# Reading a nanobody interface on a rubredoxin-like domain

The target is a rubredoxin-like domain-containing protein from Weeksellaceae: MIEYNCRVCGFNIFPDEFWEDESPTYLICPCCGCESGNDDYKIDSIKQYRDIWISKGAKWFNPKEIPEDWHLEEQLEKIPTKFR

The starting binder is a nanobody: QVQLVESGGGSVQAGGSLRLSCAASGSTSSIIRMGWFRQAPGKEREGVAALKMFLGIPYYANSVKGRFTVSLDNAKNTVYLQMNSLKPEDTALYYCAASTSAIRRLFDPSEYDYWGQGTQVTVSA

The predicted pose of the binder on its target:
């Protein structure tokens, strides 16, 4: 199964991939900065990273990629259910 | 261009502590990750600790977890490595490194673009 959505923040990186089956790609999410394989291998790690990221203002790792009219709560709805 | 200067090395007895510093200058806003590596005589360079500059998230090699702490002073563009409960096996030349690009492997030296000259740490029994 290919994962296009960041496990932490829900950002869709299509056509790149965060995970392919159980293999991470080690890409960095341009939104929350989560590194596939380094920050998101366990649910507890995912939730802890998310809490830190939100507590620090949910800033974009790469601000040049912020979409127009971006809203945090709308993006969080894109997080796959099993990683919430 | 980024320049890195390590300091704080020295000799201590086993069980002692040292604090290494790595001061970054130049285009420091482009740094994504800083790391500490070490190389003992006759061994390959190995990762010790890393810090993701975004959010200040630390990572540690298993051999140093619980004993070493990496931290950042944003105002001084300086990363510290606090080394406690030192063992003779920690004896090595310690390098600071920085990457301005996304990296695939936290402790792979080839992923880091900039390097300091190293500072010696010697732990006697």
């Amino acid at each position: 199964m290919i994962e296009y959505n960041c496990r932490v923040c829900g950002f869709n990186i299509f056509p790149d991939e965060f995970w392919e089956d159980e293999s991470p790609t080690y890409l960095i999410c341009p939104c929350c900065g989560c590194e596939s394989g380094n920050d998101d291998y366990k649910i507890d790690s995912i939730k802890q990273y998310r809490d830190i990221w939100i507590s620090k203002g949910a800033k974009w790792f790469n601000p040049k990629e912020i979409p127009e009219d971006w809203h945090l709560e709308e993006q969080l709805e894109k997080i796959p259910t099993k990683f919430r | 261009q980024v320049q890195l200067v390590e300091s704080g090395g020295g000799s201590v007895q086993a069980g002692g502590s040292l604090r290494l510093s790595c001061a970054a200058s130049g285009s420091t806003s482009s740094i994504i990750r800083m790391g500490w590596f070490r190389q003992a005589p006759g061994k390959e360079r190995e990762g010790v600790a890393a810090l993701k500059m975004f959010l200040g998230i630390p990572y540690y090699a298993n051999s140093v977890k619980g004993r070493f702490t990496v931290s950042l002073d944003n105002a001084k563009n300086t990363v510290y490595l606090q080394m406690n409960s030192l063992k003779p096996e920690d004896t090595a030349l310690y390098y600071c490194a920085a990457s301005t690009s996304a990296i695939r492997r936290l402790f792979d030296p080839s992923e880091y673009d900039y390097w300091g000259q190293g500072t010696q740490v010697t732990v006697s029994a």

The site combines target loops bearing Tyr26, Ile28, Glu35, Asp39 and Phe61 with a helix bearing Tyr49, Trp53 and Lys56. All structures and outcomes here are computed predictions, not experimental measurements. Nanobody numbering is sequential, and each design modifies the best so far, called the reference.

## CDR2 and CDR3 against the aromatic and acidic patches

Binder Phe54 lies against target Cys32, Gly33, Trp53, Lys59, Trp60 and Phe61, while binder Arg105 has no steady partner. What do F54L and R105K do?

Result: The design is expected to be a much weaker binder, with no reliable pose. Leucine may cover this aromatic patch less well.

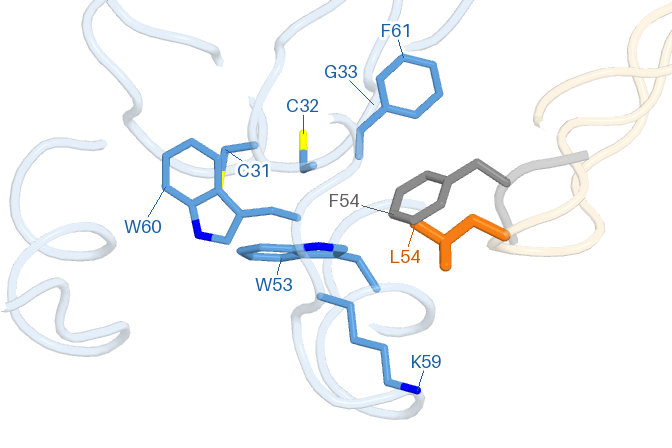
F54L near target Trp53, Trp60 and Phe61, with the old side chain gray, the new orange and target residues blue. Here and below, any dashes link polar atoms that lie close in one sampled model; a bond that most other predictions lack is treated as absent in the text.

Binder Tyr59 touches and hydrogen-bonds to target Asp39, and binder Ala102 rests on target Ile28. How do Y59H and A102F fare?

Result: The calculation strongly disfavors them and leaves the pose uncertain. Histidine may fall short of Asp39, or phenylalanine may crowd Ile28.

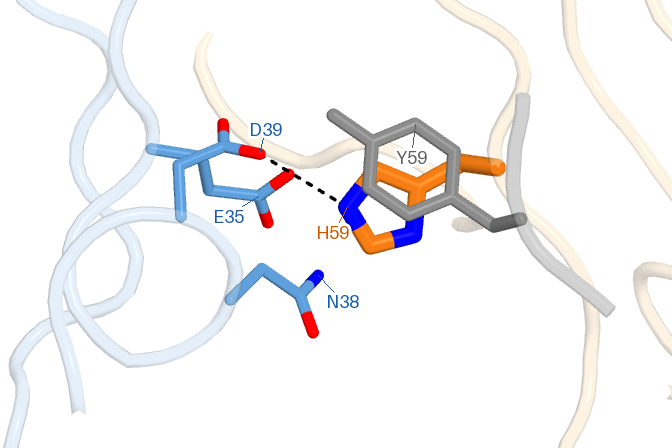
Y59H near target Glu35, Asn38 and Asp39.

What about F54Y in the aromatic patch, with R104D where binder Arg104 meets target Tyr26?

Result: A much weaker binder is expected, without a dependable pose. The hydroxyl may be awkward to bury, and aspartate may suit this acidic target poorly.

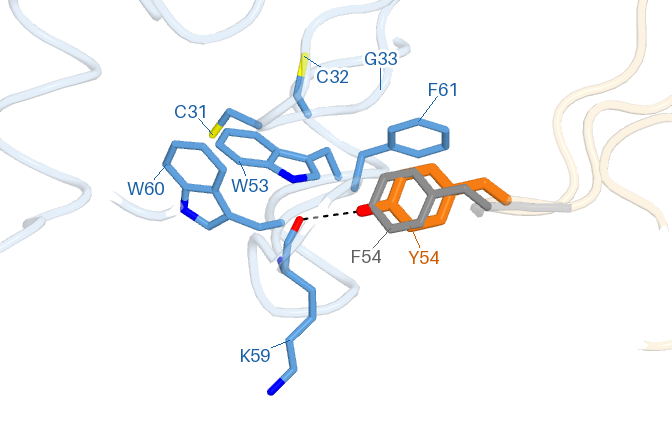
F54Y near target Cys32, Trp53 and Phe61.

Binder Leu55 contacts target Tyr49, Trp53 and Lys56, and binder Leu106 contacts target Asn38. Is there room for L55F and L106F?

Result: The pair is heavily disfavored, and no clear pose emerges. Either ring could be too bulky.

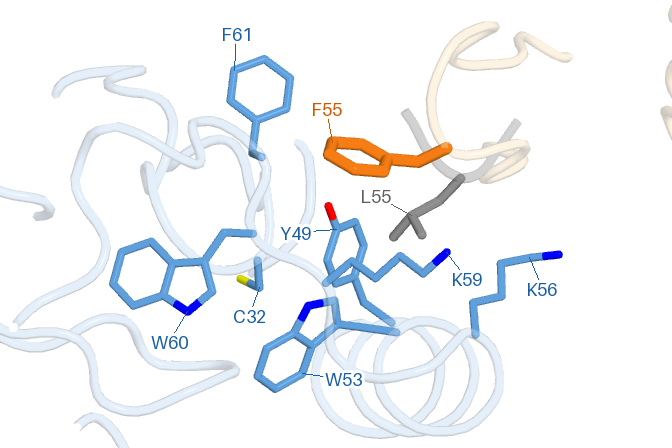
L55F near target Tyr49, Trp53 and Lys56.

What if F54H puts a polar ring in the aromatic patch, while R105D reverses an unpartnered charge?

Result: This design is expected to be a weaker binder, its placement uncertain. Leucine, tyrosine and histidine may all fit less well than phenylalanine, though each arrives with another mutation.

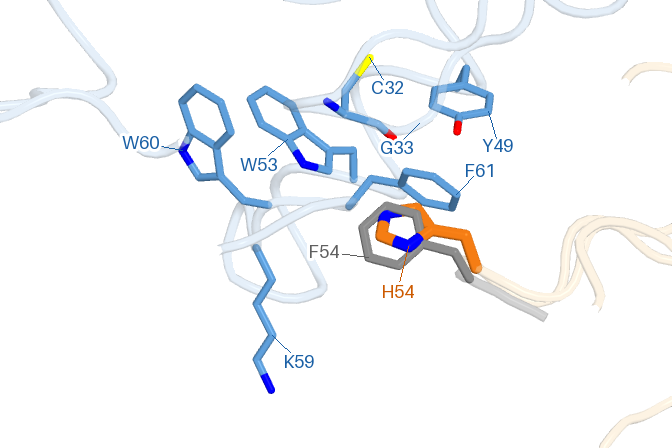
F54H near target Trp53, Trp60 and Phe61.

Binder Lys52 forms salt bridges with target Glu35 and Asp39, and hydrogen bonds with Tyr49 and the Gly33 backbone. What follows from K52V, with R105H at the unpartnered position?

Result: The calculation strongly disfavors the design and cannot place it confidently. Valine can make none of those polar contacts, a plausible cause.

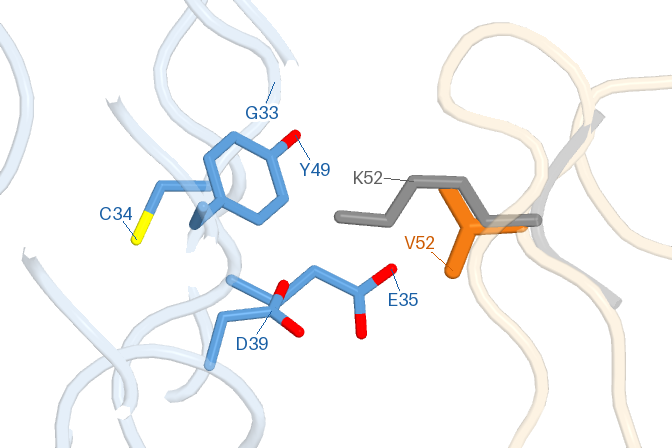
K52V near target Gly33, Glu35, Asp39 and Tyr49.

Binder Gly56 has no steady contact, and binder Leu106 leans on target Asn38. What do G56D and L106I bring?

Result: The design is expected to be a stronger binder and becomes the reference. Binder Asp56 grazes target Lys56, binder Ile106 keeps the Asn38 contact, and binder Phe54 leaves target Trp53. Charge attraction may help, but neither mutation is isolated.

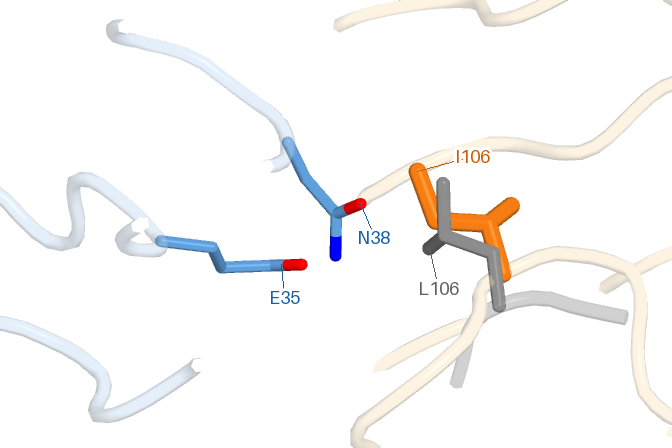
L106I near target Glu35 and Asn38.

## The CDR loops at the edges of the site

Neither Met53 nor Ser101 of the binder steadily touches the target. Do M53I and S101T matter?

Result: They are disfavored by the calculation. Neither gains a contact, but binder Arg104 loses target Tyr26, perhaps because branched side chains alter loop shape.

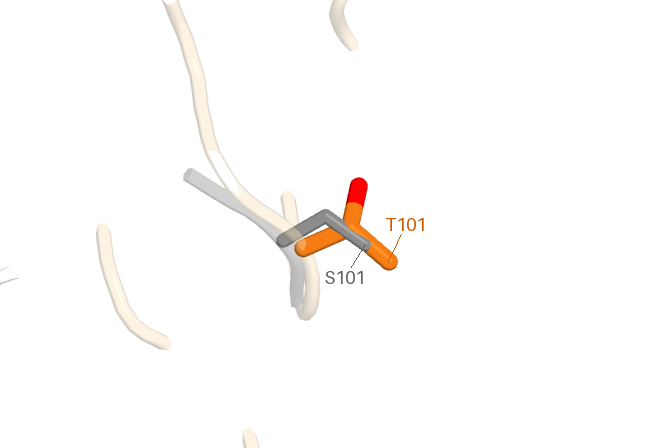
S101T, with no target residue close enough to draw.

Binder Leu55 sits against target Tyr49 and Trp53 and bonds through its backbone to Lys56, which binder Asp56 brushes. How do L55R and D56E compare?

Result: Much weaker binding is expected, and the pose is unresolved. Arginine may bring unwelcome positive charge beside target Lys56.

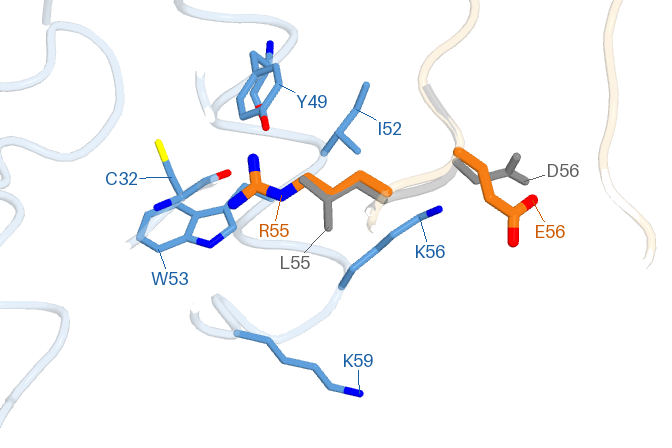
L55R and D56E near target Tyr49, Trp53 and Lys56.

Binder Arg33 forms a salt bridge with target Glu35, while binder Met53 has no steady partner. What happens with R33A and M53I?

Result: The calculation strongly favors this design, the new reference, and the pose shifts. Binder Ala33 just reaches target Phe61. Binder Lys52 gives up both salt bridges and meets Phe61, while binder Ile32 gains target Asn62 and binder Phe54 gains target Pro63.

Removing the long arginine may let the nanobody settle differently, though M53I could contribute. In this pose, CDR3 makes backbone hydrogen bonds with the target's Thr25–Ile28 stretch.

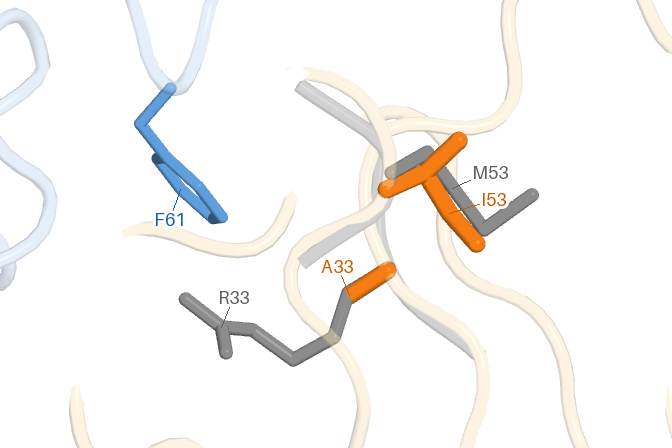
R33A and M53I, with target Phe61.

Binder Ile32 now contacts target Phe61 and Asn62, and binder Tyr59 contacts target Asn38 and bonds to Asp39. What do I32V and Y59R change?

Result: Predicted binding is about the same, so the reference stays. Binder Val32 makes only light contact, while binder Arg59 and Lys52 both form salt bridges with target Glu35. These may offset lost hydrogen bonds to target Tyr49, Ile28 and Thr25.

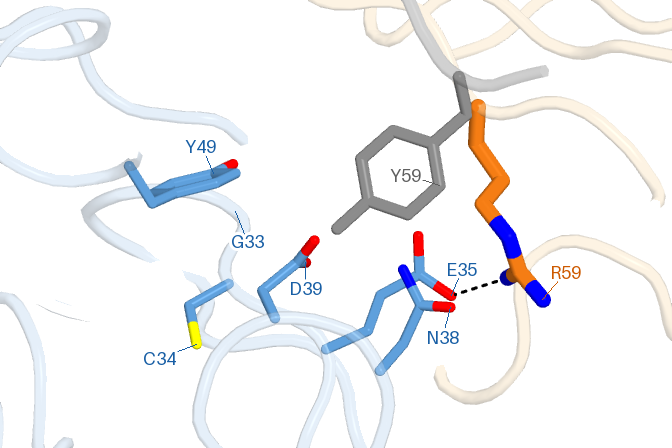
Y59R near target Glu35, Asn38 and Asp39.

## CDR3 along the Thr25–Ile28 stretch

Binder Ile103 pairs backbone to backbone with target Ile28. What if I103P accompanies I32T, at the contact with target Phe61 and Asn62?

Result: A far weaker binder is expected. Binder Pro103 lies against Phe61, which binder Thr32 only skims, and CDR3 loses its bonds to target Thr25, Tyr26 and Ile28. Proline lacks an amide hydrogen and restricts the backbone, so it probably disrupts the pairing.

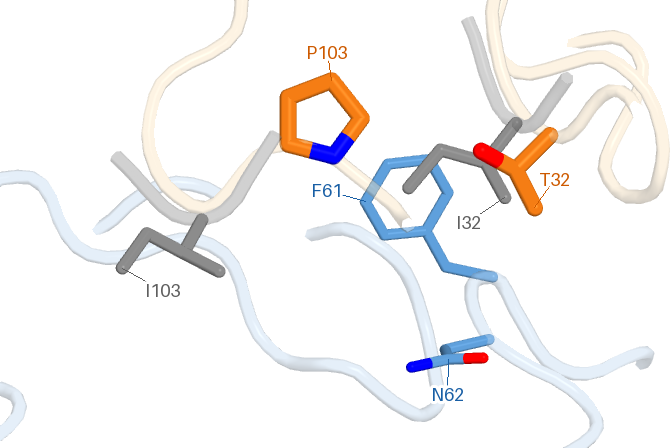
I103P and I32T near target Phe61 and Asn62.

Binder Ser30 brushes target Lys64, and binder Arg105 lies on target Tyr26, their backbones hydrogen-bonded. How do S30T and R105L fare?

Result: They are strongly disfavored, with no trustworthy pose. Leucine could keep a backbone bond, so arginine's side chain may matter too.

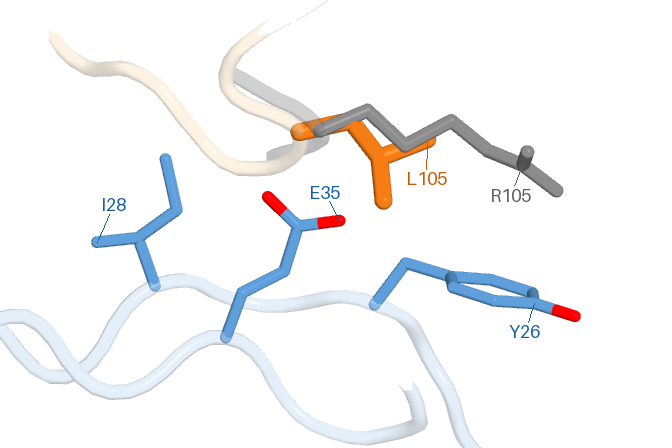
R105L near target Tyr26, Ile28 and Glu35.

Binder Ile106 now touches target Ile28 and bonds through its backbone to Glu35. What about I106L, with R105D at the Tyr26 contact?

Result: The design is expected to bind much more weakly and has no settled pose. Aspartate may be repelled by Glu35, or leucine may fit Ile28 differently.

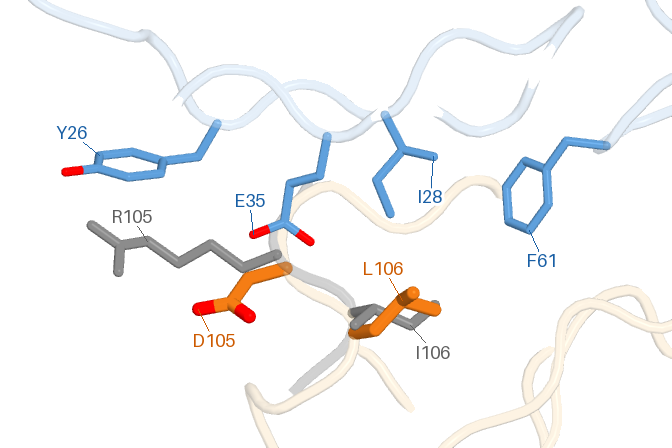
R105D and I106L near target Tyr26, Ile28 and Glu35.

How do R105N and I106P behave at those same contacts?

Result: The calculation heavily disfavors them, again without a firm pose. Proline cannot donate a backbone hydrogen bond to target Glu35, and asparagine may cover Tyr26 poorly.

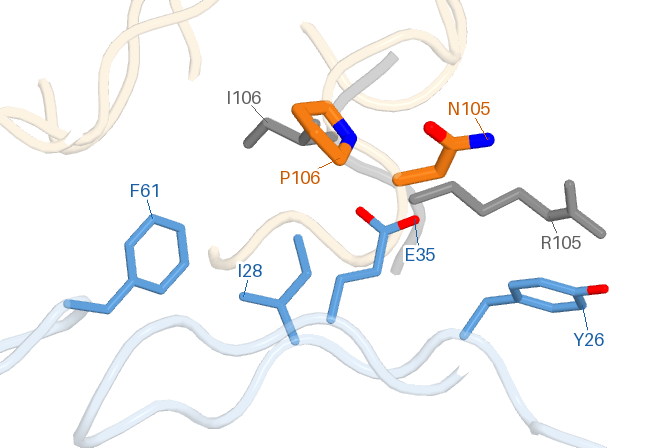
R105N and I106P near target Tyr26, Ile28 and Glu35.

What if Y59R, beside target Asn38 and Asp39, joins R105K, which keeps a positive charge at target Tyr26?

Result: A much weaker binder is expected, in a shifted pose. Binder Arg59 again pairs with target Glu35, while binder Lys105 touches target Tyr26 and Leu27 without the backbone bond. Since Y59R is tolerated alongside I32V, suspicion falls on lysine, which lacks arginine's flat guanidinium group.

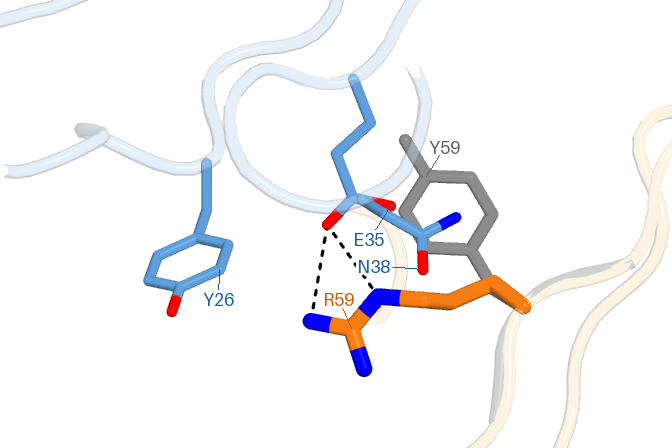
Y59R, with target Tyr26, Glu35 and Asn38.

Binder Phe54 rests on target Pro63, and binder Arg104 contacts target Tyr26 and Leu27 and bonds to the Thr25 backbone. What do F54Y and R104I do here?

Result: The calculation strongly disfavors the pair. Binder Tyr54 keeps Pro63, but binder Ile104 retains only Tyr26, and binder Lys52 loses its bond to target Tyr49. Isoleucine's inability to make side-chain hydrogen bonds may contribute, although tyrosine could share the cost.

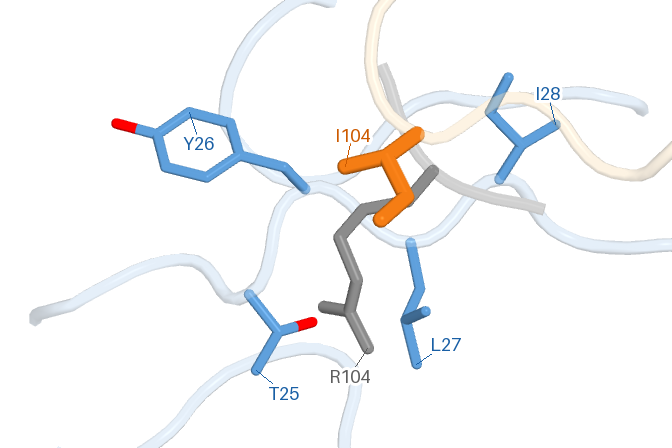
R104I near target Thr25, Tyr26 and Leu27.

## The whole interface

The best design carries R33A, M53I, G56D and L106I, and is expected to be a far stronger binder than the start, with a confidently modelled interface: QVQLVESGGGSVQAGGSLRLSCAASGSTSSIIAMGWFRQAPGKEREGVAALKIFLDIPYYANSVKGRFTVSLDNAKNTVYLQMNSLKPEDTALYYCAASTSAIRRIFDPSEYDYWGQGTQVTVSA

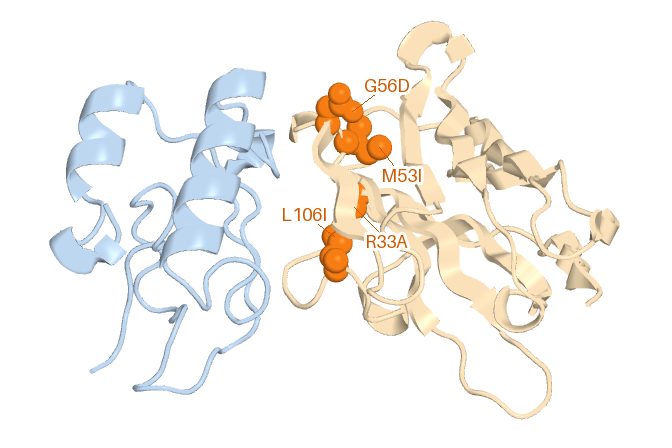
The final complex, with the target pale blue, the binder pale orange and the changed side chains as orange spheres.

What does this target want? The predictions favor a CDR3 that bonds to the backbone of target Thr25, Tyr26 and Ile28, with arginines at binder positions 104 and 105 flanked by isoleucines at 103 and 106.

They also favor nonpolar packing: binder Ile32 on target Phe61, Phe54 on target Pro63, Leu55 on target Trp60 and Phe61, and Ile57 on the helix at target Tyr49 and Trp53. For polar contacts, binder Lys52 bonds to target Gly33 and Tyr49, binder Tyr59 to target Asp39, and binder Asp56 forms a salt bridge with target Lys56. A small residue at binder position 33, together with Ile53, is preferred even at the price of salt bridges.

The calculations argue against proline at binder positions 103 and 106, acids at 104 and 105, and replacing Lys52, Phe54, Leu55 or Arg105. Because mutations come in pairs, each single-position preference remains an inference.